Designing a nanobody against a DUF1398 domain-containing protein

Target, a DUF1398 domain-containing protein from Paracidobacterium acidisoli: MNEATVHELIDKALAGKITFPEVLATLSRNEVESYHVDFLRNEFRYYRSNGESLVTSVPLVHDRVAPAFSAEKLDAINRKVQSGEWSFADFVRESTAAAGCAYYMVYLNGKKVRYFGRDGDEHVQYFPGSR

Starting nanobody, numbered sequentially along the chain: QVQLQESGGGLVQPGGSLRLSCAASGFSLSNAFMRWYRQAPGEEREFVAFIDPDGDIINYADSVKGRFTISRDNGKNTLYLQMNSLKPEDTAVYFCVAERWLEPPSWGQGTQVTVSS

Predicted complex (target, then binder):
């Protein structure tokens, strides 16, 4: 998985031209097993099953991550993204400023997303049909 | 083999109703995000309606809110779009789309809806 492929996926997601399931399908075909999105650093970090990793900076646009973490607000935000009402750019803005999400990790084999607040509060969302 | 087959399209007068069906095979609707899209000649595909795997979250394009209803029957593994108060601008080929995470989206072949006086 090279940096150009990663940036293409991120750019399409920010523009609303690719869905999260499509991003995951592409990453899975490239043997990515997990990745980390860090809003405090504006970094994406990818881990492949062979032990290779890639970290890249992306100039995401969002306000300061709120100090209070809200799993309830994260669930509401995710429902709007899943329905197509909100894009990844909307998720970036709302999950940080409204829900206090500092970073999250997507586990393709574990079929879940783990979200974290600035104080280590945690929320887990499982992929459809995985539980 | 994942397959989606739309049916129920046709010619209808303005103000009329149609019910589209999308029969799914090779996966369960309860494991997929399901959508209806439409495409008029010379235009890009347009989102119409969405239903999540649990059937709890439903969303519509503003142009169809209050007139269209998405639903499903898990026993028949079939997605539906009830279209009421049809307008000439609803004329399009309608596609159902299945999104299962970690897979590319699956598209049906489409069914034509024509709303004409």
């Amino acid at each position: 998985m090279n940096e150009a492929t990663v940036h293409e996926l991120i750019d399409k997601a920010l523009a609303g031209k690719i869905t999260f399931p499509e991003v995951l399908a592409t990453l899975s075909r490239n043997e990515v097993e997990s990745y980390h999105v860090d809003f405090l650093r504006n970094e994406f970090r990818y881990y492949r099953s062979n032990g290779e990793s890639l970290v890249t900076s992306v100039p995401l646009v969002h306000d300061r991550v709120a100090p209070a973490f809200s799993a309830e607000k994260l669930d509401a935000i995710n429902r709007k993204v899943q329905s197509g009402e909100w894009s990844f750019a909307d998720f970036v803005r709302e999950s940080t400023a409204a829900a206090g999400c500092a970073y999250y990790m997507v586990y393709l084999n574990g079929k879940k997303v783990r979200y974290f607040g600035r104080d280590g509060d945690e929320h887990v969302q499982y992929f459809p049909g995985s539980r | 083999q994942v397959q989606l087959q739309e049916s129920g399209g046709g010619l209808v007068q303005p103000g009329g109703s149609l019910r589209l069906s999308c029969a799914a095979s090779g996966f369960s609707l309860s494991n997929a995000f399901m959508r209806w899209y439409r495409q008029a000649p010379g235009e890009e595909r347009e989102f119409v309606a969405f239903i999540d795997p649990d059937g709890d979250i439903i969303n519509y394009a503003d142009s169809v809110k209050g007139r269209f209803t998405i639903s499903r029957d898990n026993g028949k593994n079939t997605l539906y779009l009830q279209m009421n108060s049809l307008k000439p601008e609803d004329t399009a080929v309608y596609f159902c789309v299945a999104e299962r995470w970690l897979e590319p989206p699956s598209w049906g072949q489409g069914t034509q809806v024509t709303v004409s006086s």

All structures and binding effects described here are computed predictions, not measurements.

1. Does the F50L+I57R mutant bind better or worse than the starting design? Result: Far worse, by prediction, so the start remains the running best. In the binder's CDR2, Phe50 lies against target Gln82 and Ser83, and Ile57 against target Arg79. The mutant cannot be placed reliably on the target. Leucine offers less surface than the ring, and the new arginine may be repelled by Arg79, so either mutation could be responsible.

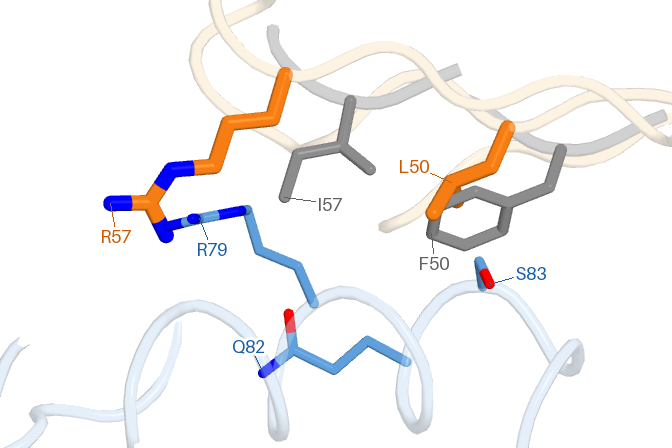
F50L+I57R beside target Arg79, Gln82 and Ser83, with old side chains gray, new ones orange and target residues blue. Dashes in these pictures mark polar contacts in a single prediction; the discussion ignores those that don't recur across predictions.

2. What happens to binding in the N59R mutant? Result: It is predicted to rise sharply, and N59R is carried forward. Asn59 in CDR2 only grazes target Ser83 and Glu85, whereas arginine lies against both and hydrogen-bonds to the Ser83 backbone. Its reach probably helps, as may its positive charge near the acidic Glu85. Elsewhere, binder Glu99 meets target Pro21 and is no longer close to the like charge of target Glu22, while binder Trp101 gains contact with target Gln82.

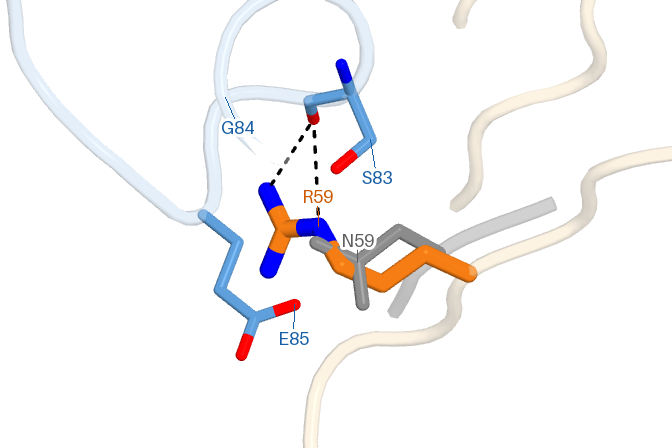
N59R with target Ser83, Gly84 and Glu85.

3. What is the net effect of making N31D+F50I in the running best? Result: Essentially none is predicted, and neither mutation is kept. Position 31 in CDR1 stays at the fringe, near target Gly129. Ile50 holds target Ser83 but loses Gln82, as do binder Arg35 and Trp101. New contacts may compensate, including binder Phe33 against target Pro21 and a hydrogen bond from binder Asp54 to the target's Gly129 backbone.

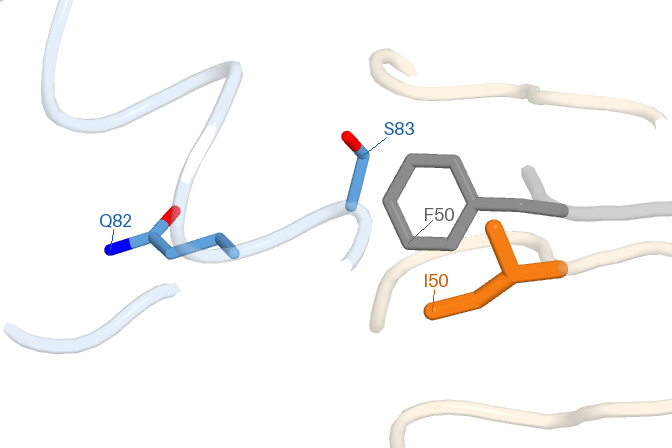
F50I with target Gln82 and Ser83.

4. Does R35L+F50H help or hurt? Result: It hurts predicted binding badly and is dropped. In the running best, Arg35 of CDR1 hydrogen-bonds to the backbone of target Gln82, a residue that binder Phe50 also touches. Leucine's side chain cannot make that bond, and histidine is smaller and more polar than phenylalanine. No dependable complex emerges, so a weakened hold on Gln82 is only an inference.

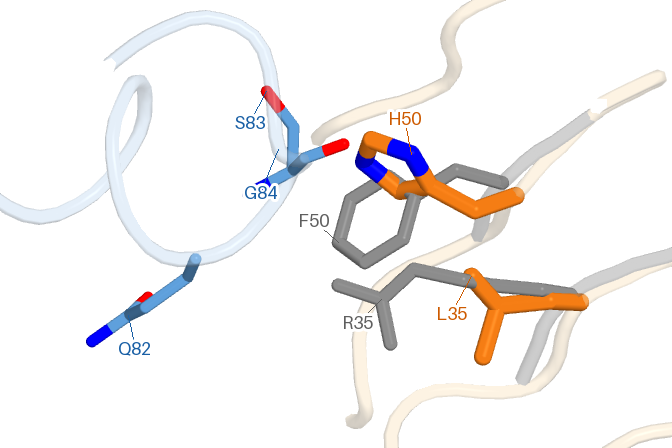
R35L+F50H laid onto the earlier design's pose, beside target Gln82, Ser83 and Gly84.

5. Would the N31D+R59N mutant bind more tightly or more loosely than the running best? Result: Much more loosely, as modelled, so Arg59 stays. Binder Asn31 only skims target Pro128 and Gly129, while Arg59 bonds to the target's Ser83 backbone and rests against Glu85. The mutant has no convincing bound position. Undoing the helpful N59R is the likelier cause, although this pair does not separate the two mutations.

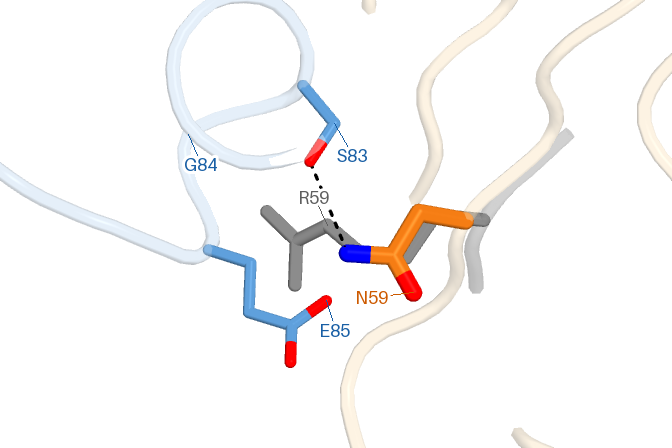
R59N with target Ser83, Gly84 and Glu85.

6. What is the binding consequence of R35L+F50L? Result: Greatly reduced predicted binding, and the running best stands. As in mutant 4, the binder gives up both the arginine that bonds to target Gln82 and the phenyl ring over Gln82 and Ser83, and its placement becomes uncertain. Nonpolar leucine at position 50 rescues the pair no more than histidine does, but R35L is not isolated in either case.

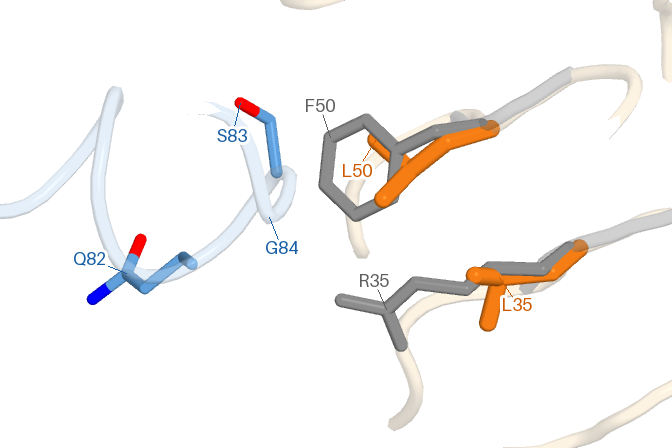
R35L+F50L laid onto the earlier design's pose, beside target Gln82, Ser83 and Gly84.

7. Does the W101D mutant bind better or worse than the running best? Result: Far worse in the prediction, and it is discarded. Trp101 in CDR3 touches target Gln82 and covers a hydrophobic patch of Phe20, Pro21, Leu24, Phe127 and Pro128. With aspartate, no reliable binding arrangement is found. A short, charged side chain probably leaves much of the patch uncovered and is costly to bury away from water.

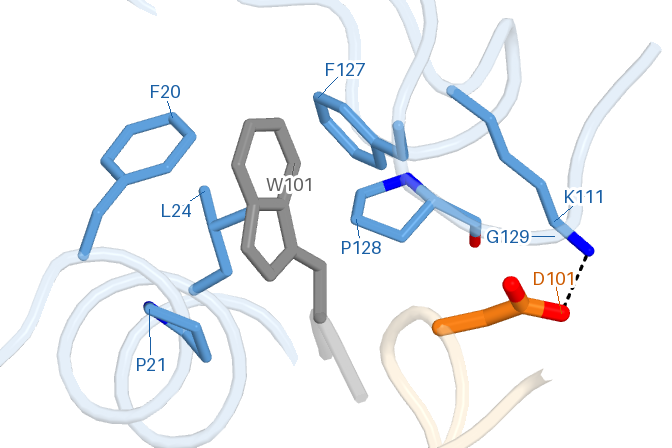
W101D with target Phe20, Pro21, Leu24, Phe127 and Pro128.

8. What happens to binding with N31D alone? Result: It is expected to stay put, and Asn31 is retained. Either side chain only brushes target Pro128 and Gly129, so the added charge seems to have little to act on. This strengthens the case that losing binder Arg59 drives the drop in mutant 5.

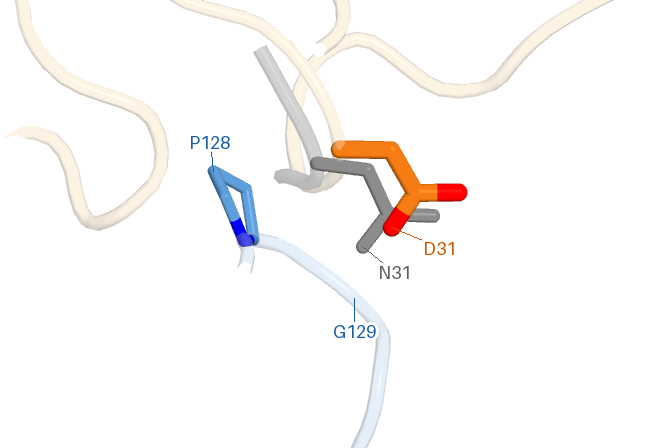
N31D with target Pro128 and Gly129.

9. What is the net effect of making S28A+W101Y in the running best? Result: A net gain in predicted binding, and both mutations are carried forward. Position 28 in CDR1 has no lasting contact with the target before or after. Tyr101 covers the same hydrophobic target residues as tryptophan but no longer leans on Gln82, and binder Glu99 settles against target Thr19. The smaller aromatic ring may fit the patch more comfortably, though a contribution from S28A cannot be excluded.

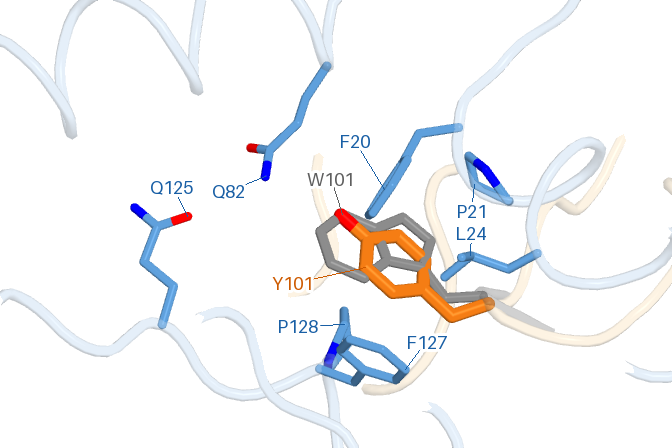
W101Y with target Phe20, Pro21, Leu24, Gln82, Phe127 and Pro128.

10. Does P53L+R100F help or hurt? Result: It hurts computed binding severely, and neither mutation is kept. Pro53 in CDR2 rests on target Pro128, while Arg100 in CDR3 scarcely reaches target Pro21. The mutant yields no trustworthy complex to inspect. Replacing the rigid proline may reshape its loop, or the new phenyl ring may disturb the neighbouring binder Tyr101.

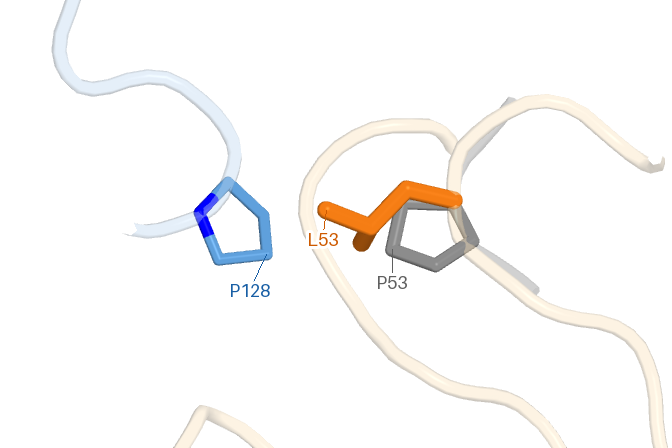
P53L laid onto the earlier design's pose, beside target Pro128.

11. Would the I57V+P104D mutant bind more tightly or more loosely than the running best? Result: More tightly, by prediction, and it becomes the running best. Binder Val57 touches target Arg79 just as isoleucine does. In CDR3, Pro104 only grazes target Ala25, whereas Asp104 forms a salt bridge with Arg29 on a target helix. That charge pair is the most plausible source of the gain, though neither mutation is tested alone.

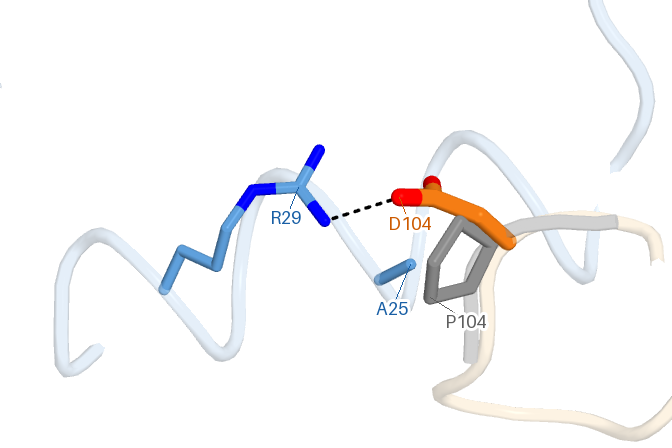
P104D with target Ala25 and Arg29.

12. What is the binding consequence of R59K+Y101S? Result: Sharply reduced binding is predicted, so the pair is dropped. Binder Lys59 still meets target Glu85 but loses arginine's hydrogen bonds to the backbone and side chain of target Ser83. In the running best, Tyr101 covers the hydrophobic patch and now also hydrogen-bonds to target Gln82, while serine touches only Phe127. Both losses probably matter, and positive charge alone does not preserve arginine's contacts here.

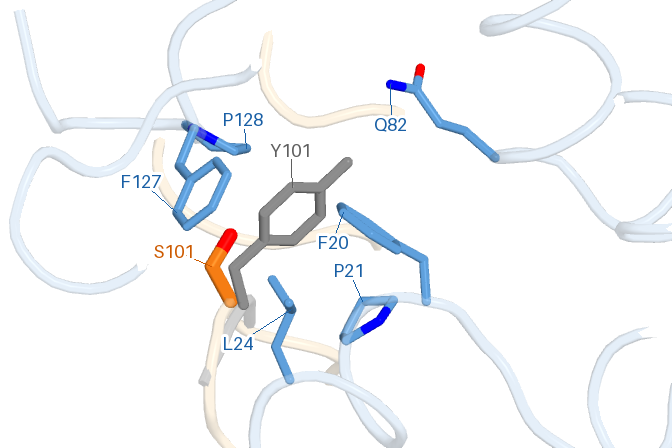
Y101S with target Phe20, Pro21, Leu24, Gln82, Phe127 and Pro128.

13. Does the F50Y+Y101W mutant bind better or worse than the running best? Result: Worse; predicted binding drops, and Phe50 and Tyr101 stay. Tyr50 keeps the contacts with target Gln82 and Ser83, and Trp101 keeps both the hydrophobic patch and the hydrogen bond to Gln82. The contacts therefore do not explain the loss. A preference for tyrosine at 101 would agree with mutant 9, but the added hydroxyl at 50 could also be at fault.

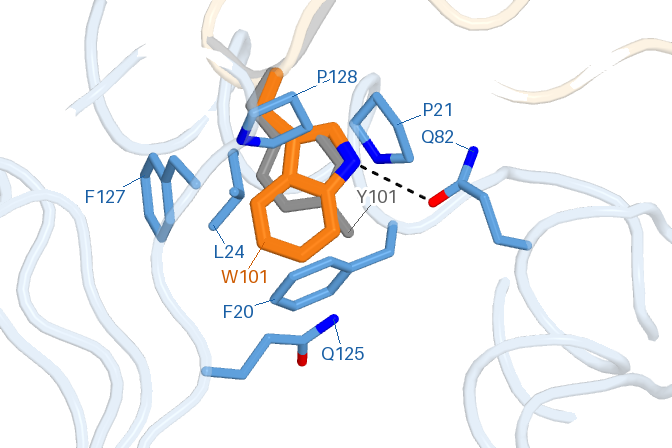
Y101W with target Phe20, Pro21, Leu24, Gln82, Phe127 and Pro128.

14. What happens to binding when N31D is made in the present running best? Result: It is predicted to stay about level, and the mutation is not adopted. As in mutant 8, both side chains make only glancing contact with target Pro128 and Gly129. The intervening changes appear to give this edge position no new role.

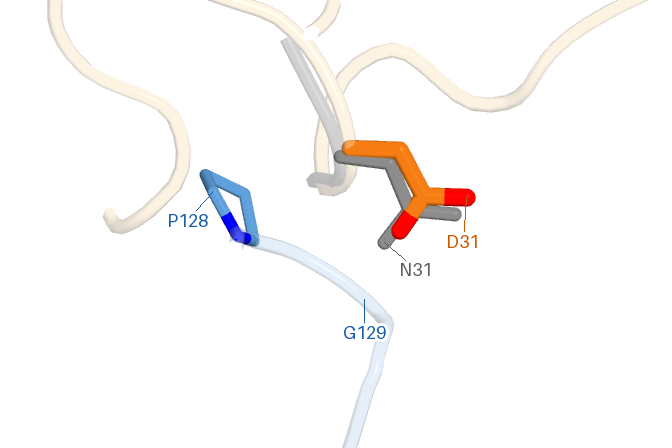
N31D beside target Pro128 and Gly129.

15. What is the net effect of making F33L+Y101A in the running best? Result: A large net loss in modelled binding, and the pair is rejected. Phe33 in CDR1 spans target Gln82 and Pro128, but leucine reaches only Gln82. Ala101 retains only target Phe127. Binder Pro53 also parts from target Pro128, and binder Glu99 from target Pro21. A new hydrogen bond from binder Arg35 to the target's Ser83 backbone apparently cannot make up for the missing rings.

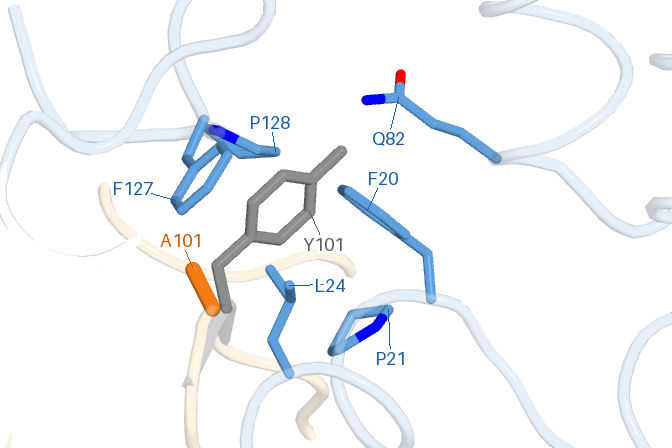
Y101A with target Phe20, Pro21, Leu24, Gln82, Phe127 and Pro128.

16. Does F33V+D104G help or hurt? Result: It is predicted to hurt greatly, leaving the running best unchanged. Binder Val33, like leucine, keeps target Gln82 but loses Pro128. Gly104 gives up the salt bridge to target Arg29 for a faint touch on Ala25, and may also make CDR3 floppier. Each mutation removes a contact, so the blame cannot be assigned to one.

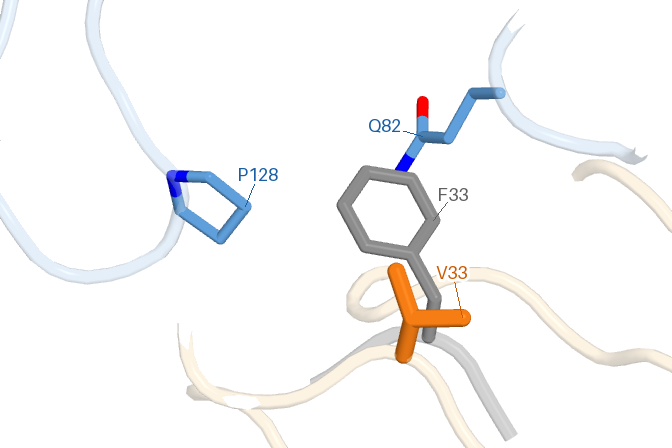
F33V with target Gln82 and Pro128.

17. Would the R35P+Y101H mutant bind more tightly or more loosely than the running best? Result: Far more loosely, as computed, and it is set aside. No bound arrangement is predicted with confidence. Proline cannot replace binder Arg35's hydrogen bond to target Gln82 and may distort the nanobody's backbone. Histidine keeps a ring at 101, but a smaller, more polar one that may suit the target's hydrophobic patch poorly.

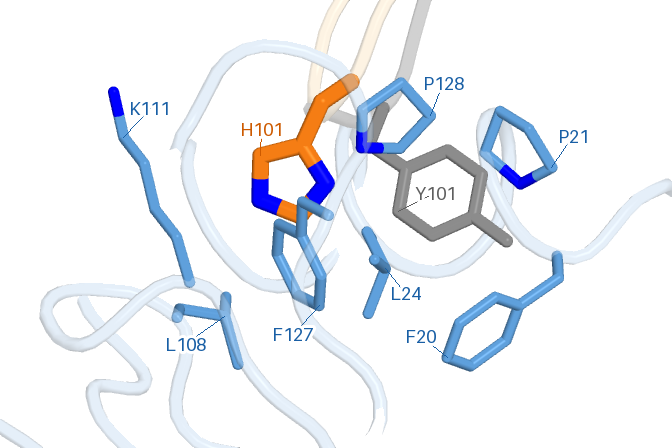
Y101H laid onto the earlier design's pose, beside target Phe20, Pro21, Leu24, Phe127 and Pro128.

18. What is the binding consequence of F33W+R100G? Result: Much reduced predicted binding, and neither mutation is kept. Binder Trp33 holds target Gln82 and Pro128 and adds Pro21, which position 100 only brushes as either arginine or glycine. Binder Tyr101 loses its hydrogen bond to target Gln82, but that hardly explains so large a fall. The bulkier ring may crowd its neighbours, or glycine may loosen CDR3.

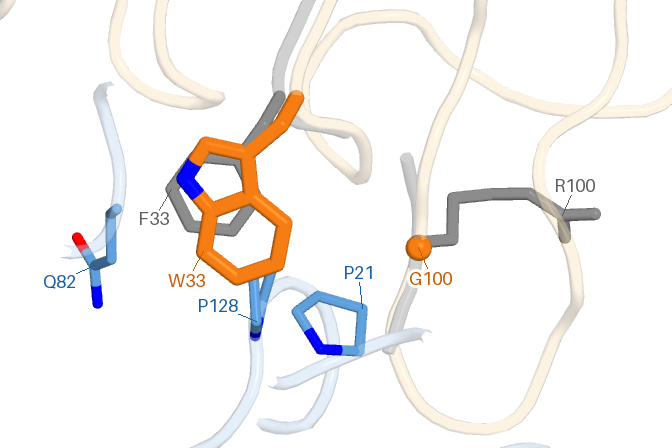
F33W+R100G with target Pro21, Gln82 and Pro128.

The best design overall carries S28A+I57V+N59R+W101Y+P104D. It has a confidently modelled interface and is predicted to bind far better than the start.

Final nanobody: QVQLQESGGGLVQPGGSLRLSCAASGFALSNAFMRWYRQAPGEEREFVAFIDPDGDVIRYADSVKGRFTISRDNGKNTLYLQMNSLKPEDTAVYFCVAERYLEDPSWGQGTQVTVSS

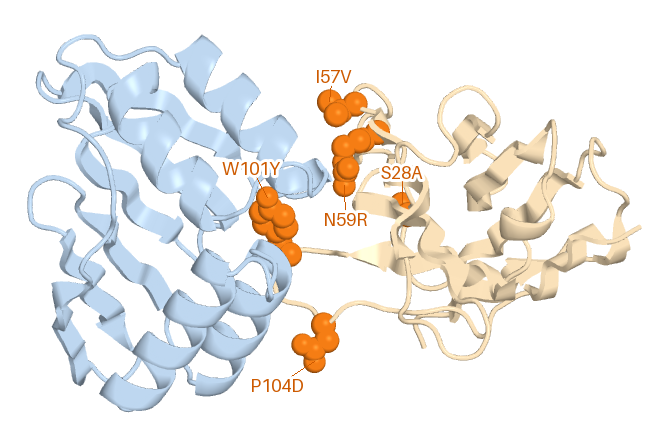
The whole final complex, with the target pale blue, the binder pale orange and the side chains that differ from the start as orange spheres.

The predictions favor a binder that covers the target's hydrophobic patch of Phe20, Pro21, Leu24, Phe127 and Pro128 with a large aromatic side chain at position 101. Tyrosine comes out ahead of tryptophan, though always alongside another mutation. Next to it, binder Leu102, never varied, lies against target Leu24, Leu108, Lys111 and Phe127.

Around target Gln82 and Ser83, they favor phenylalanines at binder positions 33 and 50, with arginines at 35 and 59 bonding to the target backbone. Arg59 is the only gain shown by a single mutation, and isoleucine appears tolerable at 50. The favored design also pairs binder Asp104 with target Arg29 and keeps binder Pro53 against target Pro128. Position 31 accepts asparagine or aspartate equally.

The predictions argue most directly against aspartate at 101 and asparagine at 59. Paired mutations also warn against small residues or histidine at 101, lysine at 59, a smaller or bulkier residue at 33, leucine or histidine at 50, arginine at 57, and replacing Arg35, Pro53, Arg100 or Asp104, although in those mutants the partner mutation may share or carry the blame.